The target was the inhibitor I9 domain of subtilisin-like protease 10 from Arthroderma otae.

Target sequence: SYIVVLKNDISSDDFKSHVAWATGVHNANVAKRDVPLAGMQRTFEMDIFKGYSGAFDRATLDDLLKNEQVDYIEPDRM

Starting nanobody, numbered sequentially like the target: QVQLVESGGGLVQPGGSLRLSCAASGFTITTYVMYWVRQAPGKGPEWLSHMYYDGIRIKYTDSVKGRFTISRDNAKNTLYLQMNSLKPDDTAVYYCVALELSYDVEPYWGQGTQVTVSS

In silico complex, binder last:
Amino acid sequence: SYIVVLKNDISSDDFKSHVAWATGVHNANVAKRDVPLAGMQRTFEMDIFKGYSGAFDRATLDDLLKNEQVDYIEPDRM
Amino acid sequence: QVQLVESGGGLVQPGGSLRLSCAASGFTITTYVMYWVRQAPGKGPEWLSHMYYDGIRIKYTDSVKGRFTISRDNAKNTLYLQMNSLKPDDTAVYYCVALELSYDVEPYWGQGTQVTVSS
Repeated sequence: SYIVVLKNDISSDDFKSHVAWATGVHNANVAKRDVPLAGMQRTFEMDIFKGYSGAFDRATLDDLLKNEQVDYIEPDRM
Repeated sequence: QVQLVESGGGLVQPGGSLRLSCAASGFTITTYVMYWVRQAPGKGPEWLSHMYYDGIRIKYTDSVKGRFTISRDNAKNTLYLQMNSLKPDDTAVYYCVALELSYDVEPYWGQGTQVTVSS
């Protein structure tokens, strides 16, 4: 699983729109493959940190990284 | 246990400088994402800066960019915030925060150090 870190200055509305968009990207990419991944797992909306975790394939990770609102994608350290 | 102790706050005139320190214990500072956050009276917490594990991925909020510098000394397990060109609007309690990026994201906060910028 991965942690997707968004820019700290993203608004709550833009965060929600991003999460919806990211879920759609995952669903579209999984529809192209034989082995589905779970996708979006948890969202984090804290004062100092906005992001989400998920089981995403490489195509989805590449698409997420292109989005201007994404700062980093890190492996889940659990 | 994880503990963060900030120091270096105080009273300073506008245009002045201060260096804040955050001494970490119970963990190695390079294994967490480290943050500086401030809270002015009657306001919510404001993210100022963060530094990722490699000590290279660093970002600042626009209002402090160019004036504040985050750094760390791994041998002393200590995070720093150099604050230059201080303004009255910088008056706040300044916190060091450590965050491990995992499924159960949980931030650890220091007790804070007061910075007061007043003429």

All structures and binding outcomes were computed with a model rather than measured.

## Round 1: positions 52 and 58

In the binder's CDR2, p.Tyr52Gln replaced a ring resting on target Tyr72, and p.Ile58Gln a residue that only grazed it. The binder was predicted to engage the target less readily. No reliable binding arrangement emerged; glutamine may have been a poor substitute for the aromatic contact.

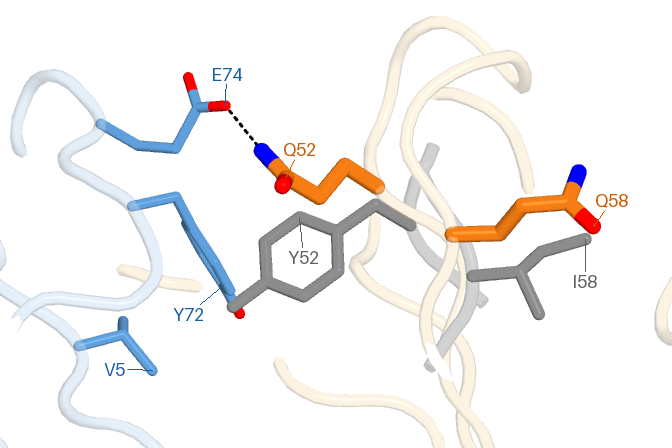
Mutations p.Tyr52Gln and p.Ile58Gln near Tyr72, with old side chains gray, new ones orange and target residues blue. Dashes in these pictures mark polar contacts in a single prediction; the description keeps to bonds found in a majority of the models.

## Round 2: positions 35 and 103

The CDR1 mutation p.Tyr35Leu removed a ring lying against target Ile48, while p.Tyr103Ala shortened a CDR3 residue contacting target Arg42 and Asp76. The model indicated a much weaker interface. The complex could not be placed confidently, leaving either lost ring a possible cause.

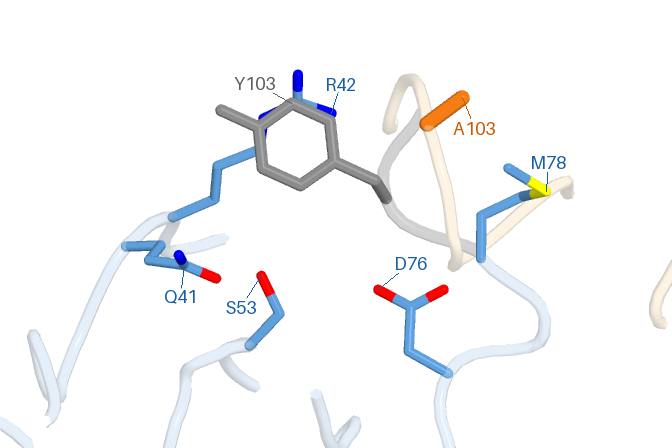
Mutation p.Tyr103Ala near target Arg42 and Asp76.

## Round 3: positions 52 and 57

Mutations p.Tyr52Leu and p.Arg57Leu replaced two residues touching target Tyr72; the arginine also formed a salt bridge with target Glu74. For this binder, the pair was expected to hinder binding severely. No dependable pose was found, though leucine could not have preserved the charge pairing.

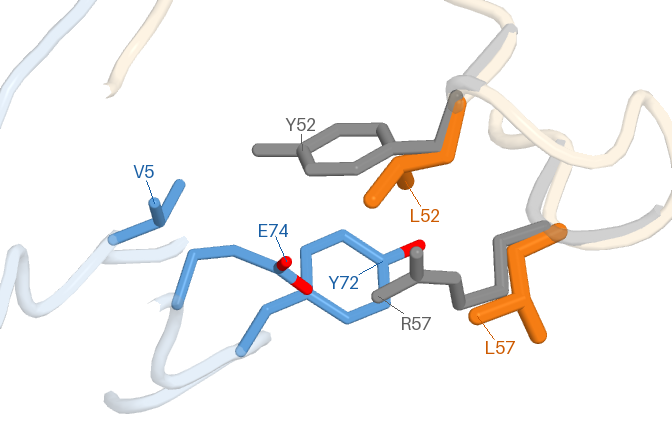
Mutations p.Tyr52Leu and p.Arg57Leu, overlaid on the earlier pose, near target Tyr72 and Glu74.

## Round 4: positions 103 and 106

In CDR3, p.Tyr103Arg replaced the ring against target Arg42, and p.Glu106Arg a residue without steady target contact. Against the starting design, predicted binding was judged better. Arg103 kept a backbone hydrogen bond to target Asp76 and added a salt bridge to it, while Arg106 made no lasting contact. Charge complementarity plausibly helped, although neither mutation was isolated. Both were carried forward.

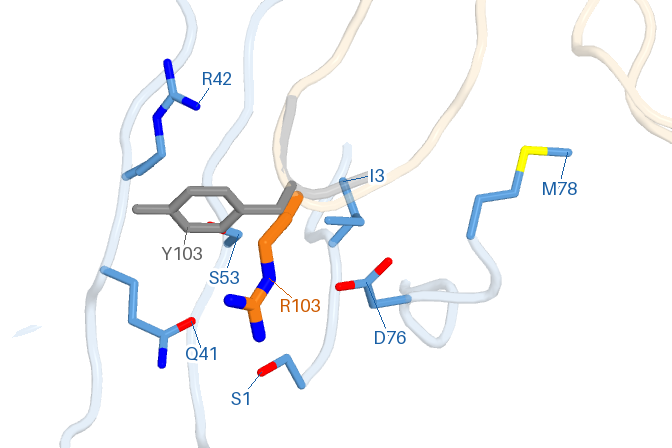
Mutation p.Tyr103Arg near target Arg42 and Asp76.

## Round 5: positions 35 and 102

Mutation p.Tyr35Phe removed the hydroxyl from the ring touching target Ile48, and p.Ser102Asp placed an acid against target Met78. Modelled affinity sank far below that of the best design so far. The pose was uncertain; the missing hydroxyl or an extra negative charge near target Asp76 could have been responsible.

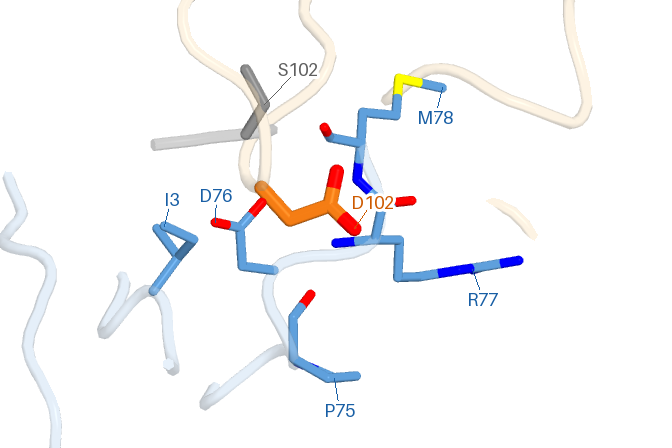
Mutation p.Ser102Asp, overlaid on the earlier pose, near target Asp76 and Met78.

## Round 6: positions 103 and 104

Mutations p.Arg103Gly and p.Asp104Gly removed side chains forming salt bridges with target Asp76 and Arg42, respectively. The binder was now predicted to bind less readily. Gly103 made backbone hydrogen bonds with target Asp76 and Arg77, but Gly104 only skimmed the surface, and binder Arg57 lost its bridge to target Glu74. New contacts elsewhere apparently could not offset the lost charge pairs and a more flexible loop.

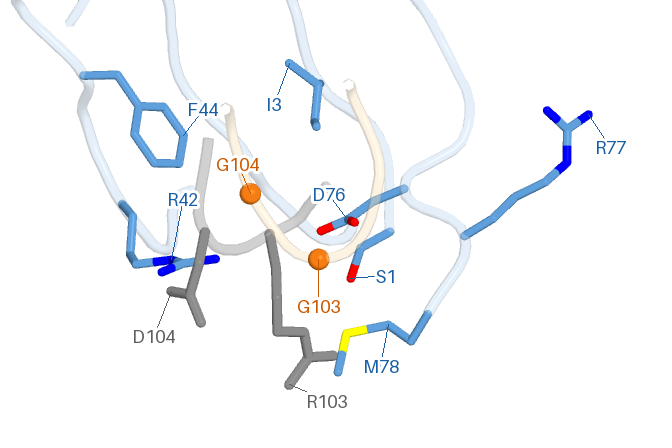
Mutations p.Arg103Gly and p.Asp104Gly near target Arg42, Asp76 and Arg77.

## Round 7: positions 59 and 102

Mutation p.Lys59Ala eliminated a CDR2 salt bridge to target Asp71, and p.Ser102Gly removed the side chain touching target Met78. According to the model, the interface weakened greatly. No trustworthy structure resulted, so the lost bridge and a loosened CDR3 both remained candidate explanations.

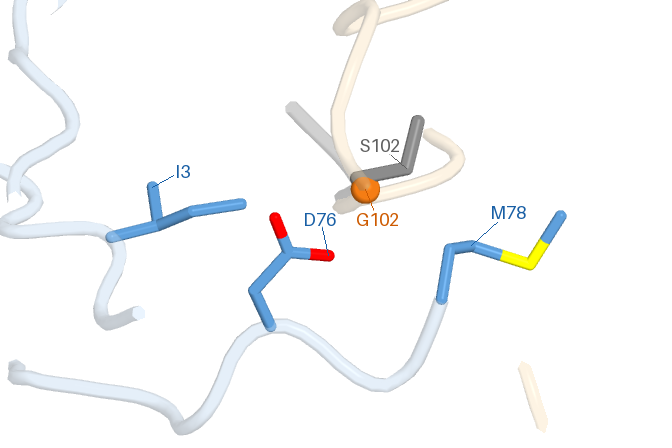
Mutation p.Ser102Gly near target Asp76 and Met78.

## Round 8: positions 52 and 105

Mutation p.Tyr52Leu replaced a ring now touching target Tyr72 and Glu74, while p.Val105Thr introduced a hydroxyl against target Phe44, Met46 and Phe49. Together they were predicted to hinder binding. Leu52 retained only Tyr72, and Thr105 lost Met46. Threonine resembles valine in shape, but its polarity probably suited this hydrophobic patch less well.

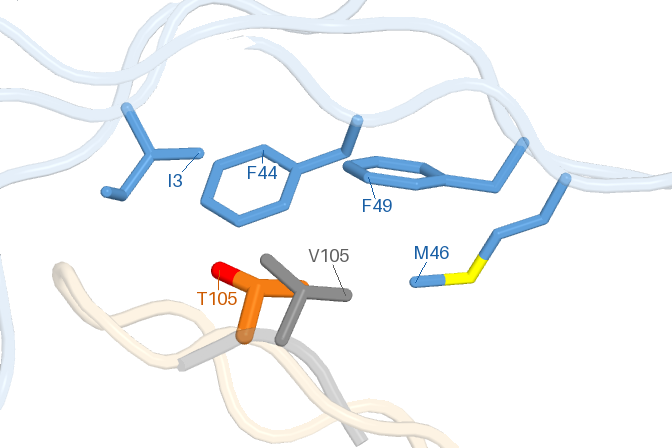
Mutation p.Val105Thr near target Phe44, Met46 and Phe49.

## Round 9: positions 50 and 52

Mutation p.His50Val replaced a CDR2 residue lightly touching target Asn8, Asp71 and Tyr72, and p.Tyr52Val shortened the side chain against target Tyr72 and Glu74. Compared with the best design so far, computed binding was much worse. The model settled on no convincing pose; two short valines may have left Tyr72 poorly covered.

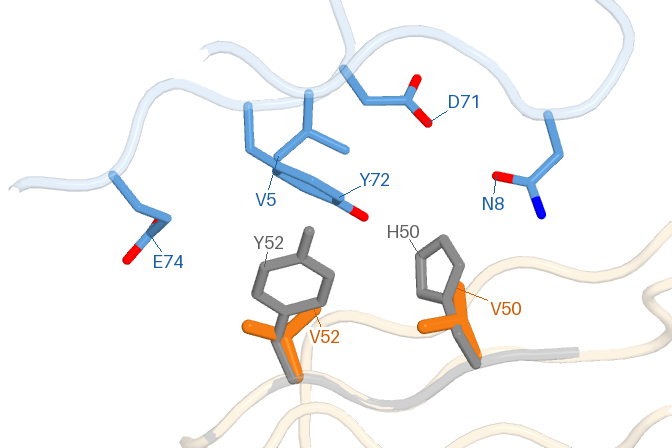
Mutations p.His50Val and p.Tyr52Val, overlaid on the earlier pose, near target Asp71, Tyr72 and Glu74.

## Round 10: positions 52 and 53

Mutation p.Tyr52Leu, at the contact with target Tyr72 and Glu74, was combined with p.Tyr53Arg, replacing a ring that merely brushed target Glu74 and Arg77. Predicted affinity rose above that of the best design so far, and both were retained.

Leu52 stayed on Tyr72, while Arg53 formed a salt bridge with Glu74 and a hydrogen bond to the backbone of target Pro75. The pose shifted: binder Val33 reached Tyr72, and binder Tyr35 left target Ile48 for Phe49 and hydrogen-bonded to Tyr72. Arginine's long, charged side chain probably suited this acidic site, though its effect was not separated from the leucine's.

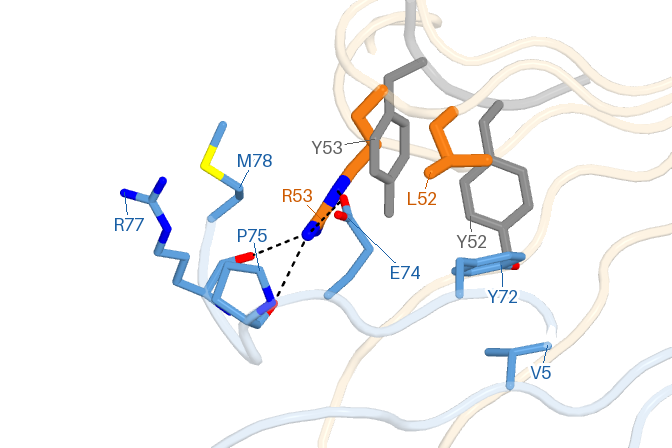
Mutations p.Tyr52Leu and p.Tyr53Arg near target Tyr72, Glu74 and Pro75.

## Round 11: positions 52 and 103

Mutations p.Leu52Tyr and p.Arg103Tyr restored the original rings, replacing a leucine on target Tyr72 and an arginine paired with target Asp76. The binder was expected to bind far less readily. Tyr52 reached target Val5, Asp71 and Tyr72, and Tyr103 regained target Arg42, but the Asp76 salt bridge disappeared. The pose shifted back, costing binder Val33 and Tyr35 their Tyr72 contacts. Larger rings seemingly favored a poorer overall fit.

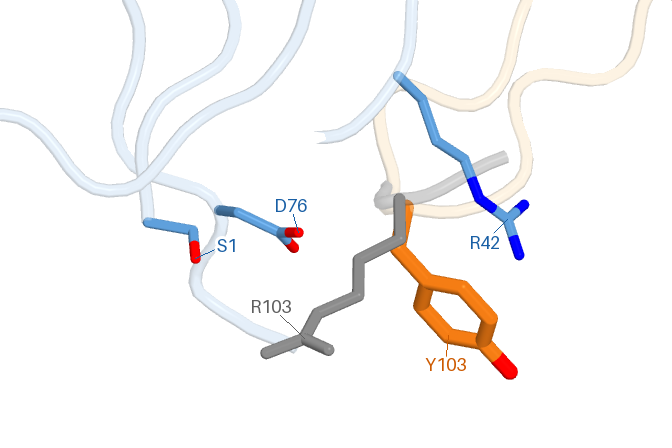
Mutation p.Arg103Tyr near target Arg42 and Asp76.

## Round 12: positions 99 and 101

In CDR3, p.Leu99Glu replaced a leucine against target Phe49, and p.Leu101Pro one against target Ile3 and Glu74. The modelled interface was greatly weakened. No pose was well defined. Glutamate would bring charge to a nonpolar surface, while proline would constrain the loop and remove a backbone hydrogen-bond donor.

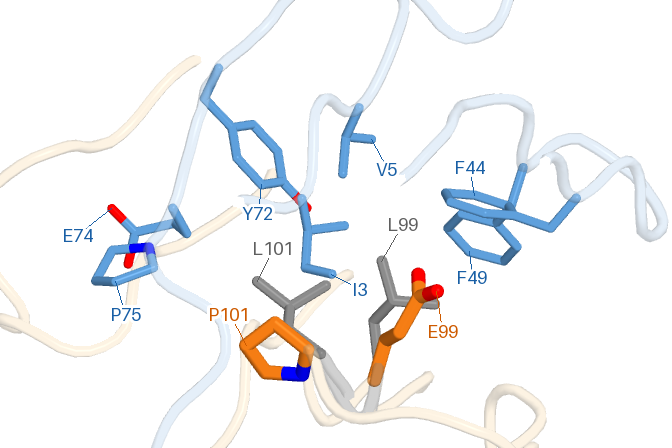
Mutations p.Leu99Glu and p.Leu101Pro, overlaid on the earlier pose, near target Ile3, Phe49 and Glu74.

## Round 13: position 101

Alone, p.Leu101His put a polar ring in place of the leucine touching target Ile3 and Glu74. It was predicted to hinder binding markedly. His101 kept Ile3 and formed hydrogen bonds with target Tyr72 and the Arg77 backbone, but it left Glu74, and binder Arg103 lost its bridge to target Asp76. The site appeared to prefer leucine's nonpolar shape to added hydrogen bonding.

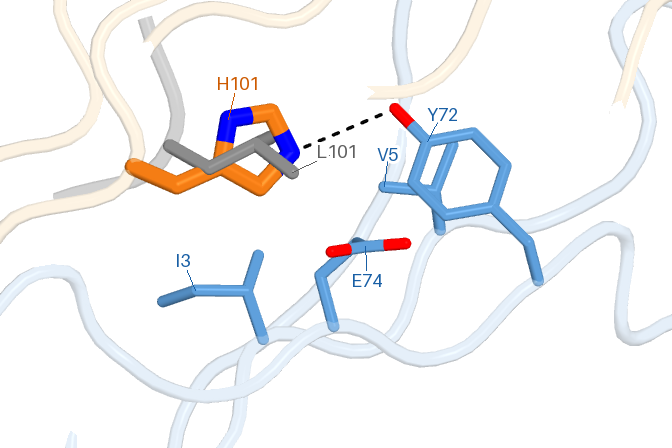
Mutation p.Leu101His near target Ile3, Tyr72 and Glu74.

## Round 14: position 107

Mutation p.Pro107Ala replaced a CDR3 proline resting on target Met46 and Phe49. Against the best design so far, predicted binding was judged better, and the mutation was kept. Ala107 touched only Phe49, so the contacts did not explain the gain. Releasing proline's backbone constraint may have let the loop settle more comfortably.

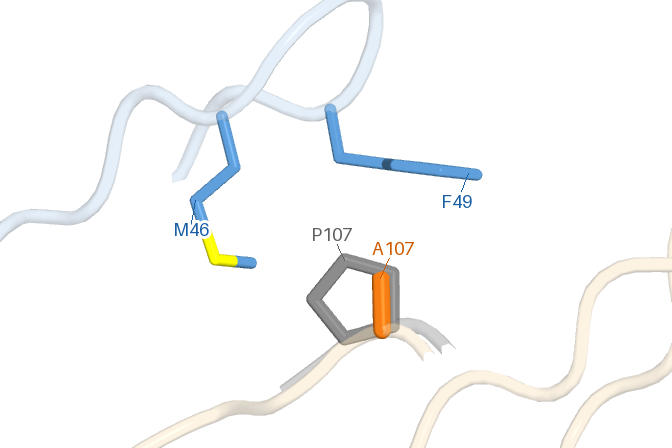
Mutation p.Pro107Ala near target Met46 and Phe49.

## Round 15: position 52

Mutation p.Leu52Gly removed the side chain covering target Tyr72. Computed affinity fell far below that of the best design so far. Gly52 made no steady contact, binder His50 lost a hydrogen bond to target Asp71, and binder Arg53 approached the like-charged target Arg77. Leucine's bulk probably both covered Tyr72 and helped position its neighbors.

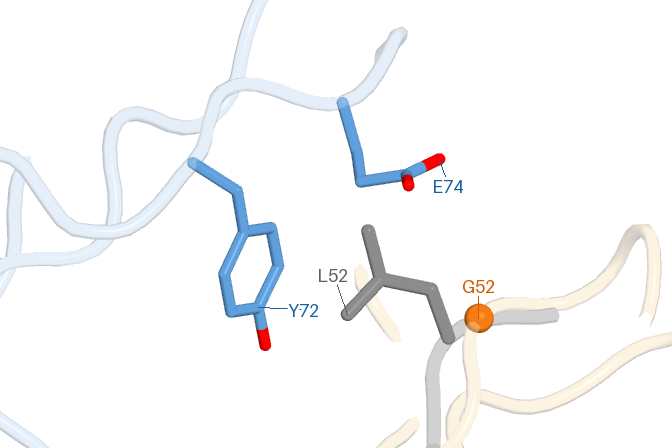
Mutation p.Leu52Gly near target Tyr72 and Glu74.

## Round 16: positions 50 and 53

Mutation p.His50Asp replaced the histidine contacting target Asp71 and Tyr72, while p.Arg53Gly removed the arginine engaging target Glu74 and Pro75. The binder was predicted to bind much less readily. Asp50 only grazed target Asn8, Gly53 had no lasting contact, and binder Val33 and Tyr35 left Tyr72. Adding an acid while removing a base probably matched this acidic face poorly.

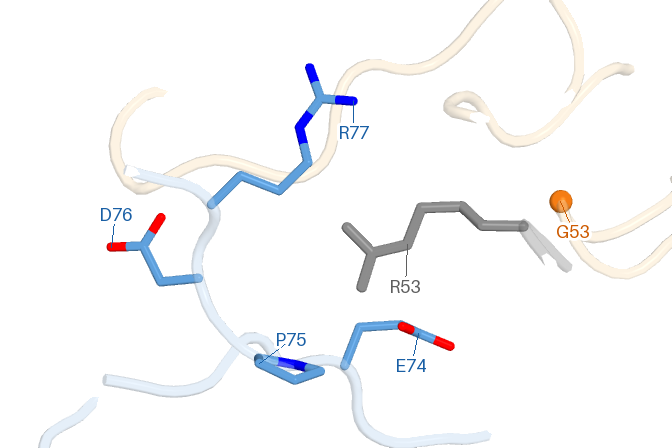
Mutation p.Arg53Gly near target Glu74 and Pro75.

## Round 17: positions 32 and 99

Mutation p.Tyr32Glu replaced a CDR1 ring just reaching target Arg77, and p.Leu99Thr shortened the residue against target Phe49. The model indicated a far weaker interface. Glu32 gained a salt bridge with Arg77 and Thr99 still touched Phe49, but binder Val97 and Ala107 lost that ring. The new bridge apparently did not compensate for poorer hydrophobic packing.

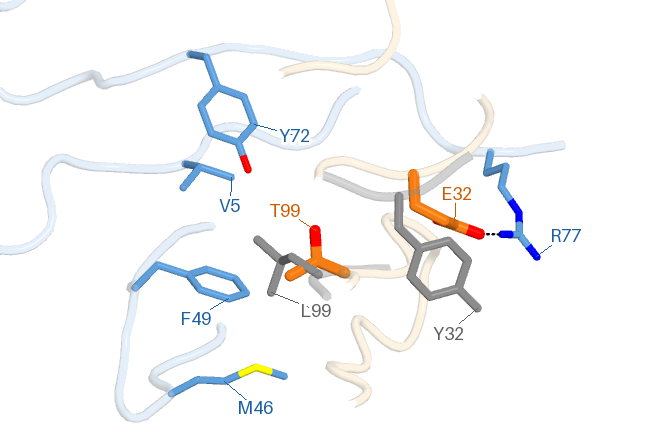
Mutations p.Tyr32Glu and p.Leu99Thr near target Phe49 and Arg77.

## The final design and the target's preferences

The best design overall came from round 14 and carried p.Tyr52Leu, p.Tyr53Arg, p.Tyr103Arg, p.Glu106Arg and p.Pro107Ala. Its interface was modelled confidently, with predicted binding far better than at the start.

Final sequence: QVQLVESGGGLVQPGGSLRLSCAASGFTITTYVMYWVRQAPGKGPEWLSHMLRDGIRIKYTDSVKGRFTISRDNAKNTLYLQMNSLKPDDTAVYYCVALELSRDVRAYWGQGTQVTVSS

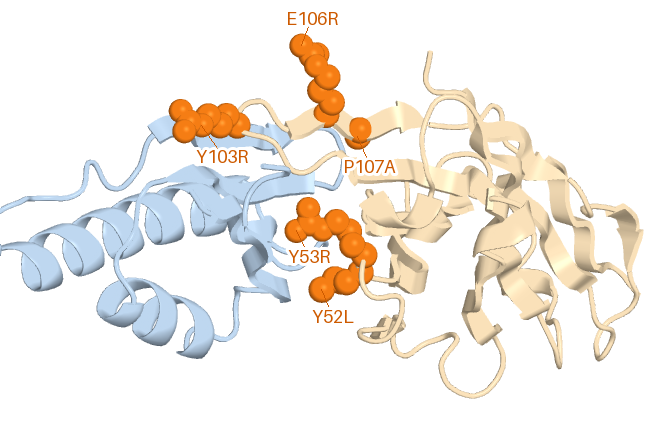
The final complex, with the target pale blue, the binder pale orange and side chains differing from the start as orange spheres.

The predictions favored largely nonpolar cover for the target's hydrophobic surface. Binder Tyr35, Val97, Leu99, Ala107 and Trp109 gathered around target Phe49, while binder Leu101 and Val105 met target Ile3, the valine also reaching Phe44. Target Tyr72 was held by binder Val33, His50 and Leu52 and a hydrogen bond from binder Tyr35.

At the acidic positions, the predictions favored bases and hydrogen-bond donors: binder Arg53 and Arg57 for target Glu74, and binder His50 and Lys59 for target Asp71. Binder Glu100 paired with target Arg77. Arginine was also favored at binder position 103, although its Asp76 bridge was not evident in the final model.

The clearest changes to avoid, each tested alone, were glycine at binder position 52, histidine at 101 and a return to proline at 107. Paired mutations also argued, less directly, against polar residues at 99 and 105, replacing Tyr35, and removing positive charge from CDR2. Throughout, the predictions favored new polar contacts only when the surrounding fit held.